# Mutating a minibinder against a *Dreissena polymorpha* UEV domain

The target is a UEV domain-containing protein from the zebra mussel, *Dreissena polymorpha*; the sequence may cover just one domain. The site spans helices and neighbouring loops, mixing nonpolar, polar and charged side chains.

Target sequence: MSACEPFLRSSLQKYKHPDVAKFDVLNAITIFGDLVPKYDEFVFEDGNTKMLVLLDGTIPVTYQGKGYNIPILICLLDSHPNSPPIVFVKPSSNMLIRPGRNVQQNGKVNLQYQREWKYPNYNLLGMIQMLVIASGEQPPLYSRPQTQPALTGGFAAKKPSFSSASNLLEEKPA

Starting binder, 82 residues: QLSREELRRAAEQFGENQFRNLIDFLERELRERRRAERDDDDDDDDEEDIRRELRRYRRIVREQMKLNLKRMLRAYERLLSQ

In silico complex, binder last:
Amino acid sequence: MSACEPFLRSSLQKYKHPDVAKFDVLNAITIFGDLVPKYDEFVFEDGNTKMLVLLDGTIPVTYQGKGYNIPILICLLDSHPNSPPIVFVKPSSNMLIRPGRNVQQNGKVNLQYQREWKYPNYNLLGMIQMLVIASGEQPPLYSRPQTQPALTGGFAAKKPSFSSASNLLEEKPA
Amino acid sequence: QLSREELRRAAEQFGENQFRNLIDFLERELRERRRAERDDDDDDDDEEDIRRELRRYRRIVREQMKLNLKRMLRAYERLLSQ
Repeated sequence: MSACEPFLRSSLQKYKHPDVAKFDVLNAITIFGDLVPKYDEFVFEDGNTKMLVLLDGTIPVTYQGKGYNIPILICLLDSHPNSPPIVFVKPSSNMLIRPGRNVQQNGKVNLQYQREWKYPNYNLLGMIQMLVIASGEQPPLYSRPQTQPALTGGFAAKKPSFSSASNLLEEKPA
Repeated sequence: QLSREELRRAAEQFGENQFRNLIDFLERELRERRRAERDDDDDDDDEEDIRRELRRYRRIVREQMKLNLKRMLRAYERLLSQ
């Protein structure tokens, strides 16, 4: 965690509130240590791009008594913390997005916490904690079913599964 | 410069403020969600359900904050030692 401070200081230097943004990020990644800060190009929905600080990695979620690691990407606009983070769940090749109240079909996370965002009472650590709670109630990802159409999908075909996809989340690492 | 005890007190205060703010938000969101789903005058079962869910949220958040305090204190101490 402390090894990230020089990187964050450099990467946030052009943010409108660099010291406050750094403090907000450090508080979050101290607790969620599997999120790795990066400084990289973010592509907006309109196709425009900007170099921004990203937090890339997994968060631990408990669902039905079992621990899982949910991959996410957090993007901090250069006005952070005066603007809410932009958040996506990131399905791996073996996962599918489960859209719902808090997660769109494209993986974008839209929590009420983000819509009501006002620093410092709403902060990055708090948003991630809310995402953990929400994901434990309605997981945003599930494992790709091991089903293929026997009659239409060619030689690797397997039957479609109609089971609940929520039971297919990854187990949390030790 | 903060002493070790002052740093611990600041970390504890941050954690308590975070806990309170999260619980207040969760309660408001839960009540708004249930109000939007309800169309009749019978609220008594809803209030018991809300209290039960809030007890669960308090337990979850409190347990996370206990674990987090030690991590935050160690991290702040490392930052101060640089």

The binder meets this site with two helices. Every structure and binding outcome here comes from computation, not from experiment. Each round mutates the best design so far, and only predicted improvements are carried forward.

## Round 1: Q18N and L79A

Binder Gln18, in helix 1, hydrogen-bonds to target Asn123, while Leu79, in helix 2, rests against target Ser2. The variant's predicted grip is looser than before. Asn18 bonds to target Gln129 instead, and Ala79 makes no lasting contact; either change could be responsible.

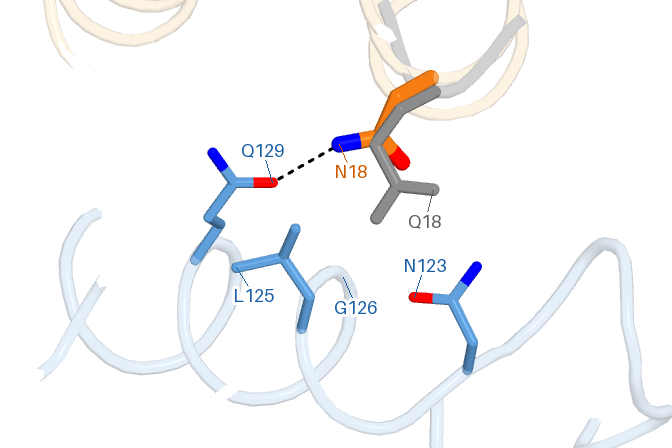
Q18N near target Asn123 and Gln129, with the old side chain gray, the new one orange and target residues blue. Only one of the repeated predictions is pictured each time, with dashes for its possible hydrogen bonds; only those that persist from model to model count as bonds in the text.

## Round 2: L26V and M72F

Leu26 (helix 1) touches target Met130, and Met72 (helix 2) touches target Thr30 and Ile31. The pair greatly weakens predicted binding. Both replacements keep those partners, so the contacts do not explain the loss.

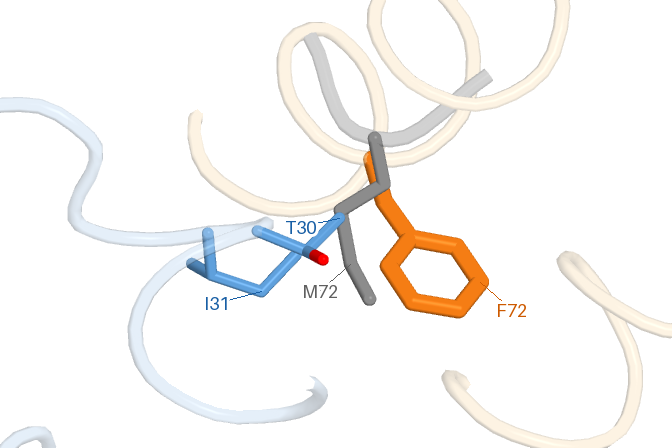
M72F by target Thr30 and Ile31, with the old binder overlaid on the new pose.

## Round 3: M65Q and M72F

In helix 2, Met65 grazes target Gln129, and Met72 lies against target Thr30 and Ile31. With these mutations, the modelled association seems to improve, and both are kept. Gln65 has no steady partner, while Phe72 additionally reaches target Asn27. The broader ring may help, although its effect is not isolated. L26V becomes the likelier cause of round 2's loss.

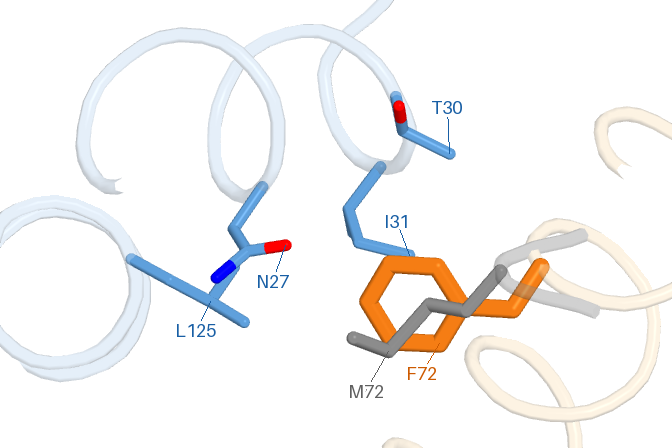
M72F among target Asn27, Thr30, Ile31 and Leu125.

## Round 4: L22Q and F25V

In helix 1, Leu22 covers target Gly126, Gln129 and Met130, and Phe25 covers target Gln112, Tyr113, Tyr122 and Met130. The variant is predicted to engage the target far less strongly than the best design so far. It cannot be placed reliably, perhaps because too much nonpolar packing is removed.

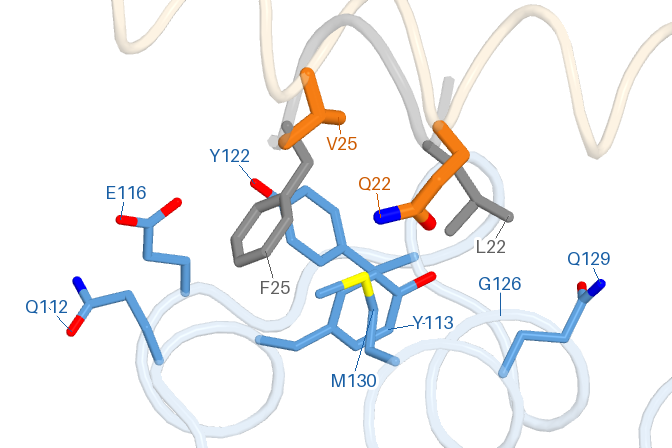
L22Q and F25V overlaid on the earlier pose, near target Tyr113, Gly126 and Met130.

## Round 5: F25V and E29D

Phe25 sits against target Gln112, Tyr113, Tyr122 and Met130; one turn along, Glu29 brushes target Gln112 and Met130. The variant is expected to bind more strongly, and both mutations are kept. Val25 retains the ring's partners, while Asp29 touches target Gln112 and forms a salt bridge with target Arg101, a plausible source of the gain. Valine's acceptance here implicates L22Q in round 4.

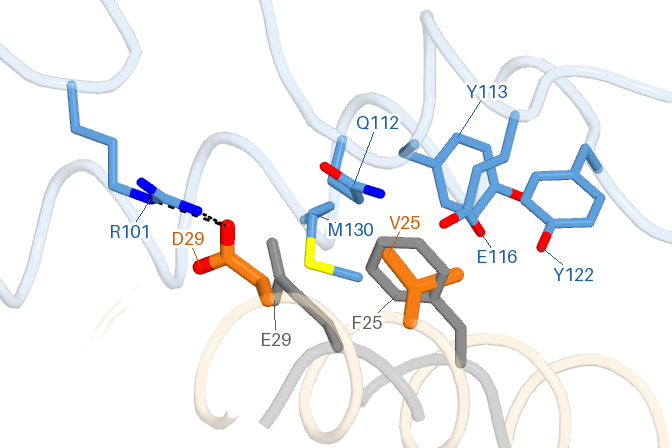
F25V and E29D near target Arg101, Gln112, Tyr113 and Met130.

## Round 6: L22K and E32D

Leu22 nestles against target Tyr113, Gly126, Gln129 and Met130, and Glu32 now pairs with target Arg101. The variant's predicted grip is far looser, and no dependable pose emerges. Burying lysine's charge is probably costly, though the shorter Asp32 may contribute.

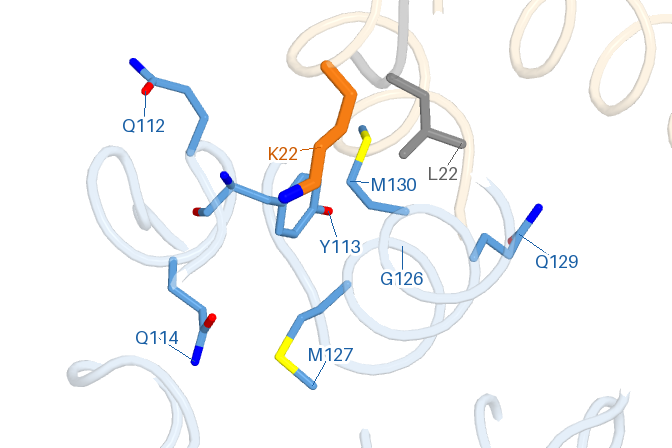
L22K overlaid on the earlier pose, near target Tyr113, Gly126 and Met130.

## Round 7: D29Y and N68Y

Asp29 pairs with target Arg101; Asn68, in helix 2, touches target Ile31 and hydrogen-bonds to target Gln129. The mutations sharply weaken computed binding. Tyr29 lies on target Met130 and Ala134, while Tyr68 bonds to target Asn27 and touches Thr30 and Ile31. These contacts apparently cannot replace the lost polar pairings.

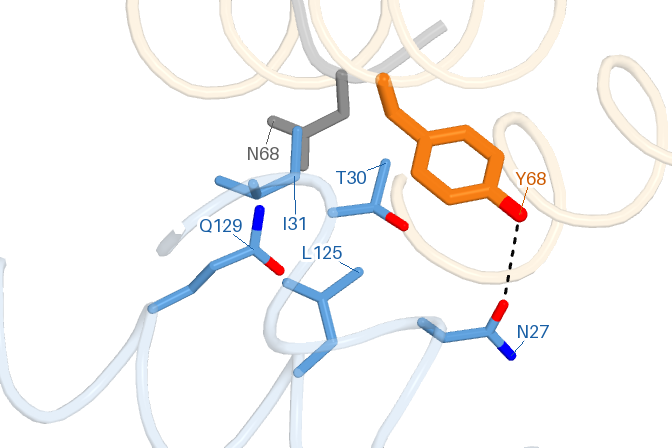
N68Y near target Asn27, Ile31 and Gln129.

## Round 8: Q18H and F72L

Gln18 bonds to target Asn123, and Phe72 spans target Asn27, Thr30, Ile31 and Leu125. With these mutations, the predicted association seems to hold, so neither is adopted. His18 touches target Leu125, which Leu72 does not reach, and bonds to target Gln129. Binder Tyr76 gains contacts with target Phe23 and Asn27, so gains may offset losses.

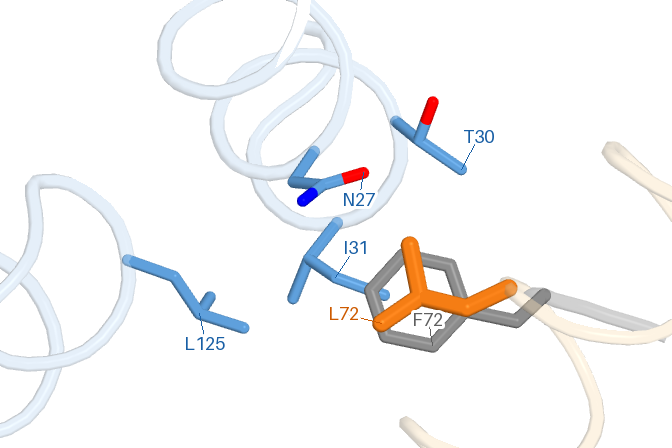
F72L beside target Asn27, Thr30, Ile31 and Leu125.

## Round 9: L26Y and F72T

Leu26 contacts target Met130 and Ile133, and Phe72 covers the patch around target Ile31. The variant is predicted to engage the target much less strongly. Tyr26 bonds to target Glu137, which binder Tyr57 releases, and the small Thr72 loses steady contact. Poorer nonpolar packing on both helices is a likely cause.

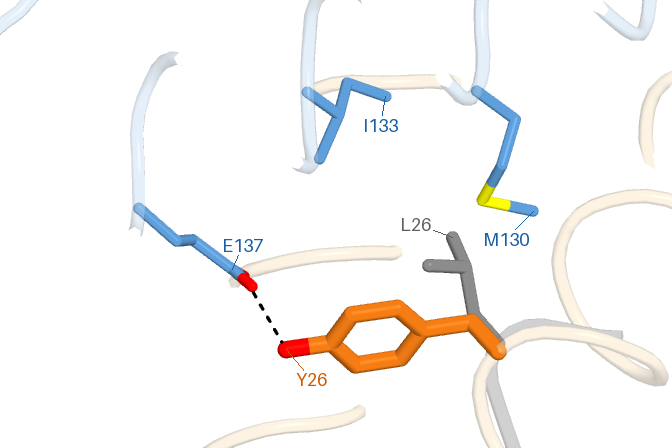
L26Y near target Met130, Ile133 and Glu137.

## Round 10: R28Q, D29S, E32I and N68Q

Arg28 forms a salt bridge with target Glu116, as Asp29 and Glu32 do with target Arg101; Asn68 contacts target Ile31 and Gln129. The variant is expected to bind far less strongly. Its placement is uncertain, plausibly because neutral side chains cannot maintain those charge pairs.

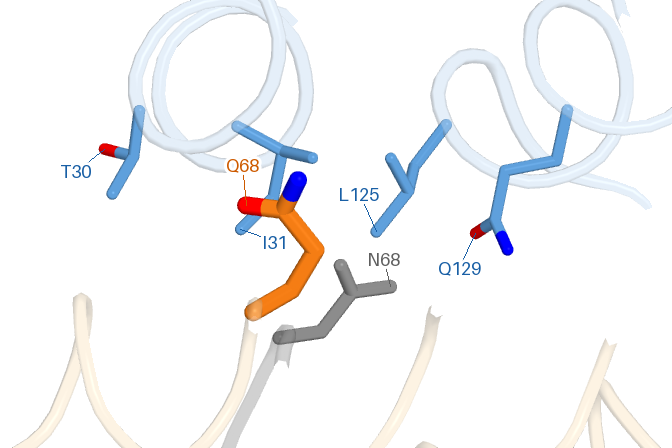
N68Q overlaid on the earlier pose, near target Ile31 and Gln129.

## Round 11: R56E and N68L

In helix 2, Arg56 pairs with target Glu137, and Asn68 contacts target Ile31 and Gln129. The variant's modelled grip is looser. Glu56 loses the salt bridge and may be repelled, while Leu68 touches target Ile31 and Leu125 with a side chain that cannot hydrogen-bond.

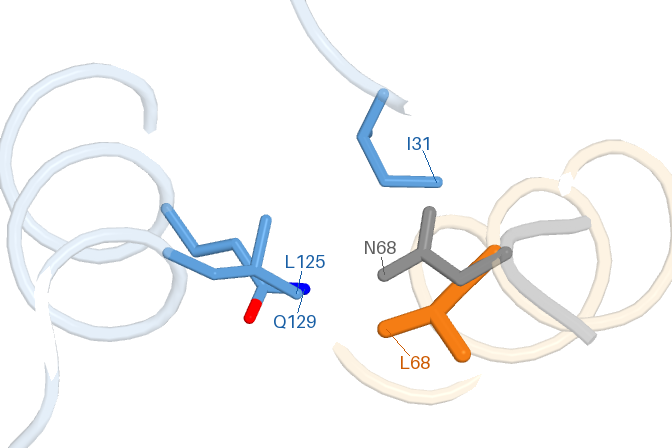
N68L near target Ile31, Leu125 and Gln129.

## Round 12: Q18E, L22Q, I60M and F72W

Gln18 bonds to target Asn123, Leu22 and Phe72 cover the patches around target Met130 and Ile31 respectively, and Ile60 skims target Ile133. The combination greatly weakens predicted binding. Glu18 keeps its bond and Met60 settles against target Ile133, but Gln22 retains only target Met130 and Trp72 scarcely makes contact. Polarity at 22 and bulk at 72 are plausible causes.

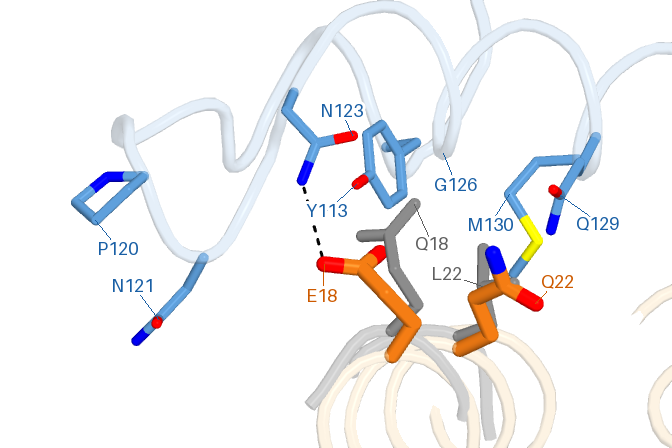
L22Q and Q18E near target Asn123, Gly126 and Met130.

## Round 13: F14Y and R33I

In helix 1, Phe14 leans on target Asn123 and Leu125, and Arg33 touches the like-charged target Arg101. With these mutations, the computed association seems to deteriorate severely. No trustworthy pose shows whether the added hydroxyl or the lost arginine matters more.

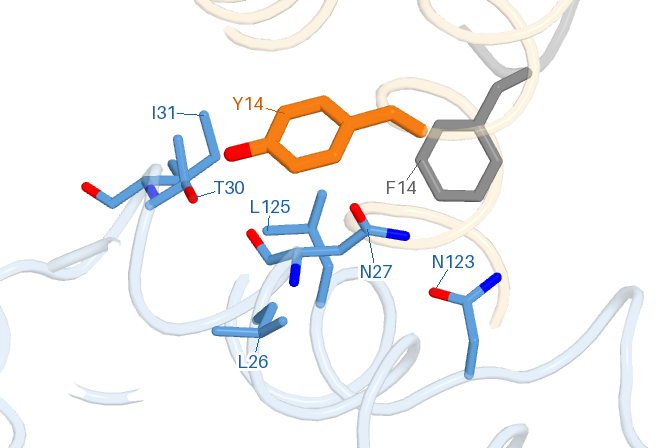
F14Y overlaid on the earlier pose, near target Asn27, Asn123 and Leu125.

## Round 14: R28P and E32Q

Arg28 bonds to target Glu116 and Tyr122, and Glu32 pairs with target Arg101. The variant is predicted to engage the target far less strongly, with no well-defined pose. Both charges disappear, and proline probably disturbs helix 1 as well.

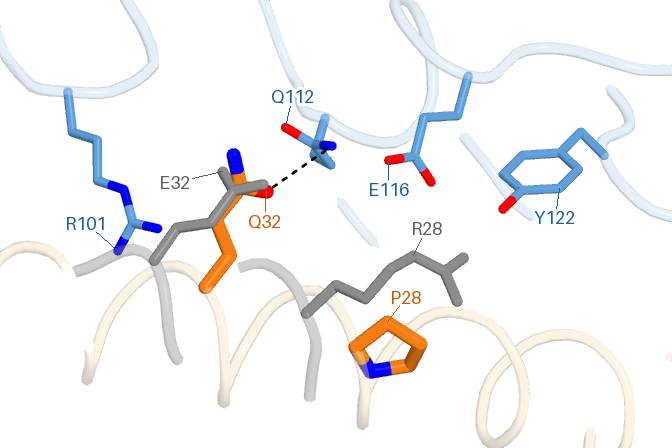
R28P and E32Q with target Arg101, Glu116 and Tyr122.

## Round 15: Q65F and F72I

Gln65 lightly touches target Gln129, while Phe72 spans target Asn27, Thr30, Ile31 and Leu125. The variant is expected to bind much less strongly. Phe65 finds no stable partner, Ile72 reaches only target Ile31, and binder Arg71 loses its bond to that residue's backbone. The β-branched isoleucine may fit this patch poorly.

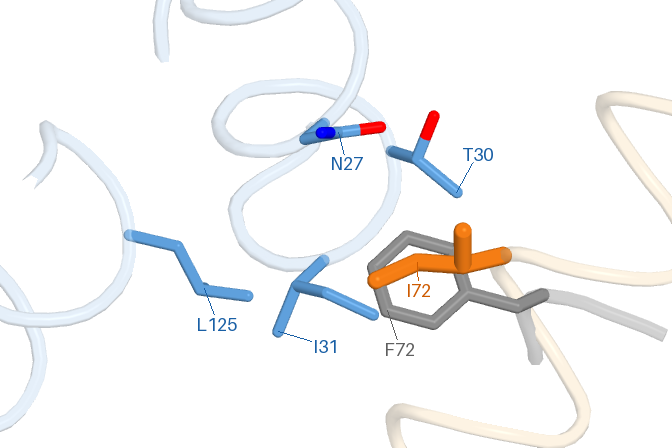
F72I near target Asn27, Thr30, Ile31 and Leu125.

## Round 16: N21P, D29Y, N68I and L79S

Asn21 bonds to the backbone of target Asn121, Asp29 to target Arg101 and Asn68 to target Gln129; Leu79 now lacks a steady partner. The variant's predicted grip is far looser. Those bonds vanish and the binder shifts, with Tyr29 against target Met130, Ile133, Ala134 and Glu137. Tyrosine may favor this displaced pose, and Pro21 may strain helix 1.

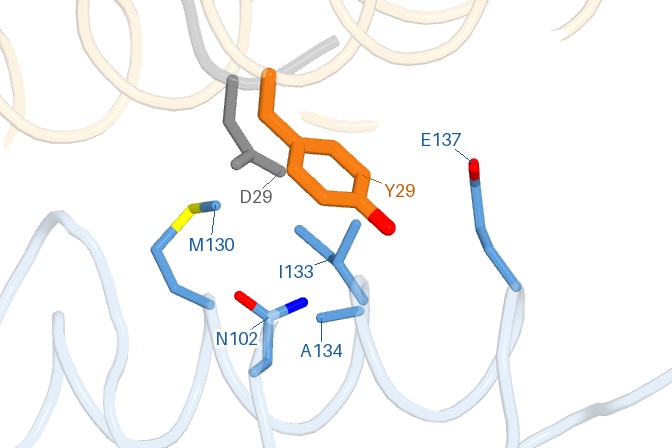
D29Y near target Met130, Ala134 and Glu137, with the old binder overlaid on the new pose.

## Round 17: Q18N, N21V, E37A and F72Y

Gln18 bonds to target Asn123 and Asn21 to target Asn121; Glu37 has no lasting contact, and Phe72 covers the patch around target Ile31. The combination strengthens predicted binding and is kept. Asn18 preserves its bond, Val21 rests on target Asn121 and Tyr122, and binder Asn17 takes over the bond to the Asn121 backbone. Tyr72 adds a bond to the backbone of target Asn27. Any of these could contribute.

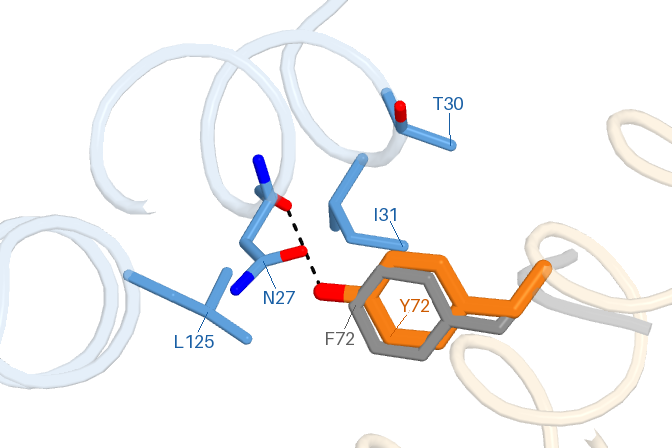
F72Y beside target Asn27, Thr30, Ile31 and Leu125.

## Round 18: A36E and Y72F

Ala36, in helix 1, has no steady partner, while Tyr72 bonds to the backbone of target Asn27. With these mutations, the modelled association seems to hold, and neither is adopted. Glu36 pairs with target Arg101, and Phe72 trades the bond for contact with target Leu125. The hydroxyl may be dispensable, or the new salt bridge may compensate.

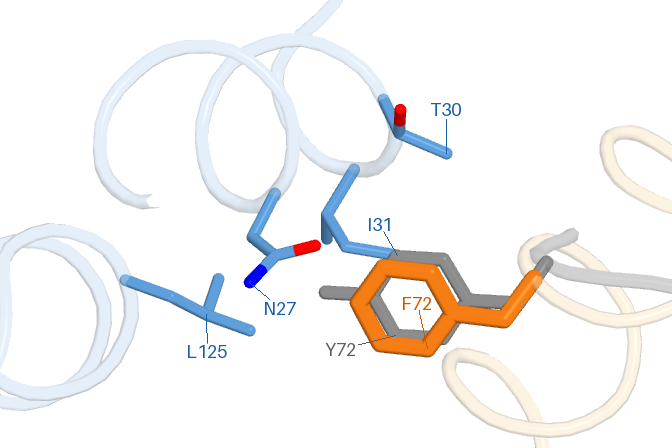
Y72F beside target Asn27, Thr30, Ile31 and Leu125.

## The final design

The round 17 variant is best overall and is predicted to bind far better than the starting binder, from which it differs by Q18N, N21V, F25V, E29D, E37A, M65Q and M72Y.

Final sequence: QLSREELRRAAEQFGENNFRVLIDVLERDLRERRRAARDDDDDDDDEEDIRRELRRYRRIVREQQKLNLKRYLRAYERLLSQ

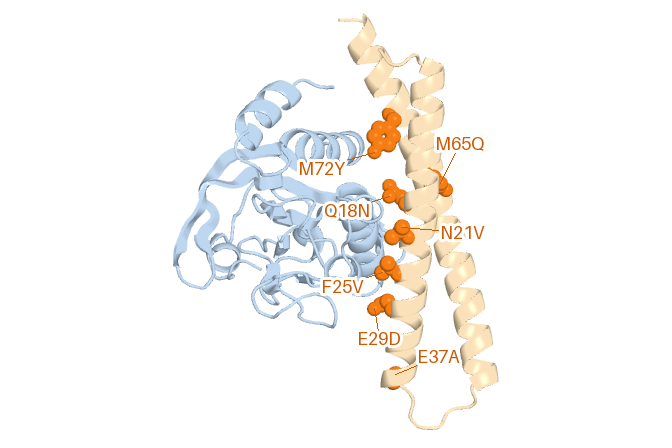
The final complex, with the target pale blue, the binder pale orange and side chains that differ from the start as orange spheres.

## What the predictions favor

The predictions favor nonpolar binder residues around target Met130: leucine at 22 and 26, with valine sufficient at 25. A second patch, at target Asn27, Thr30 and Ile31, suits phenylalanine or tyrosine at binder position 72, and perhaps leucine. Nearby, binder Phe14 covers target Leu125 and Val21 meets target Tyr122. Complementary charges flank this packing, with binder Arg28, Asp29 and Arg56 facing target Glu116, Arg101 and Glu137 respectively.

The predictions disfavor polar or charged residues at 22, valine or tyrosine at 26, tyrosine at 29, and threonine, isoleucine or tryptophan at 72. Variants that remove the salt bridges, replace Asn68 or put proline in helix 1 also fare poorly. Because every round combines mutations, each single-position preference remains an inference.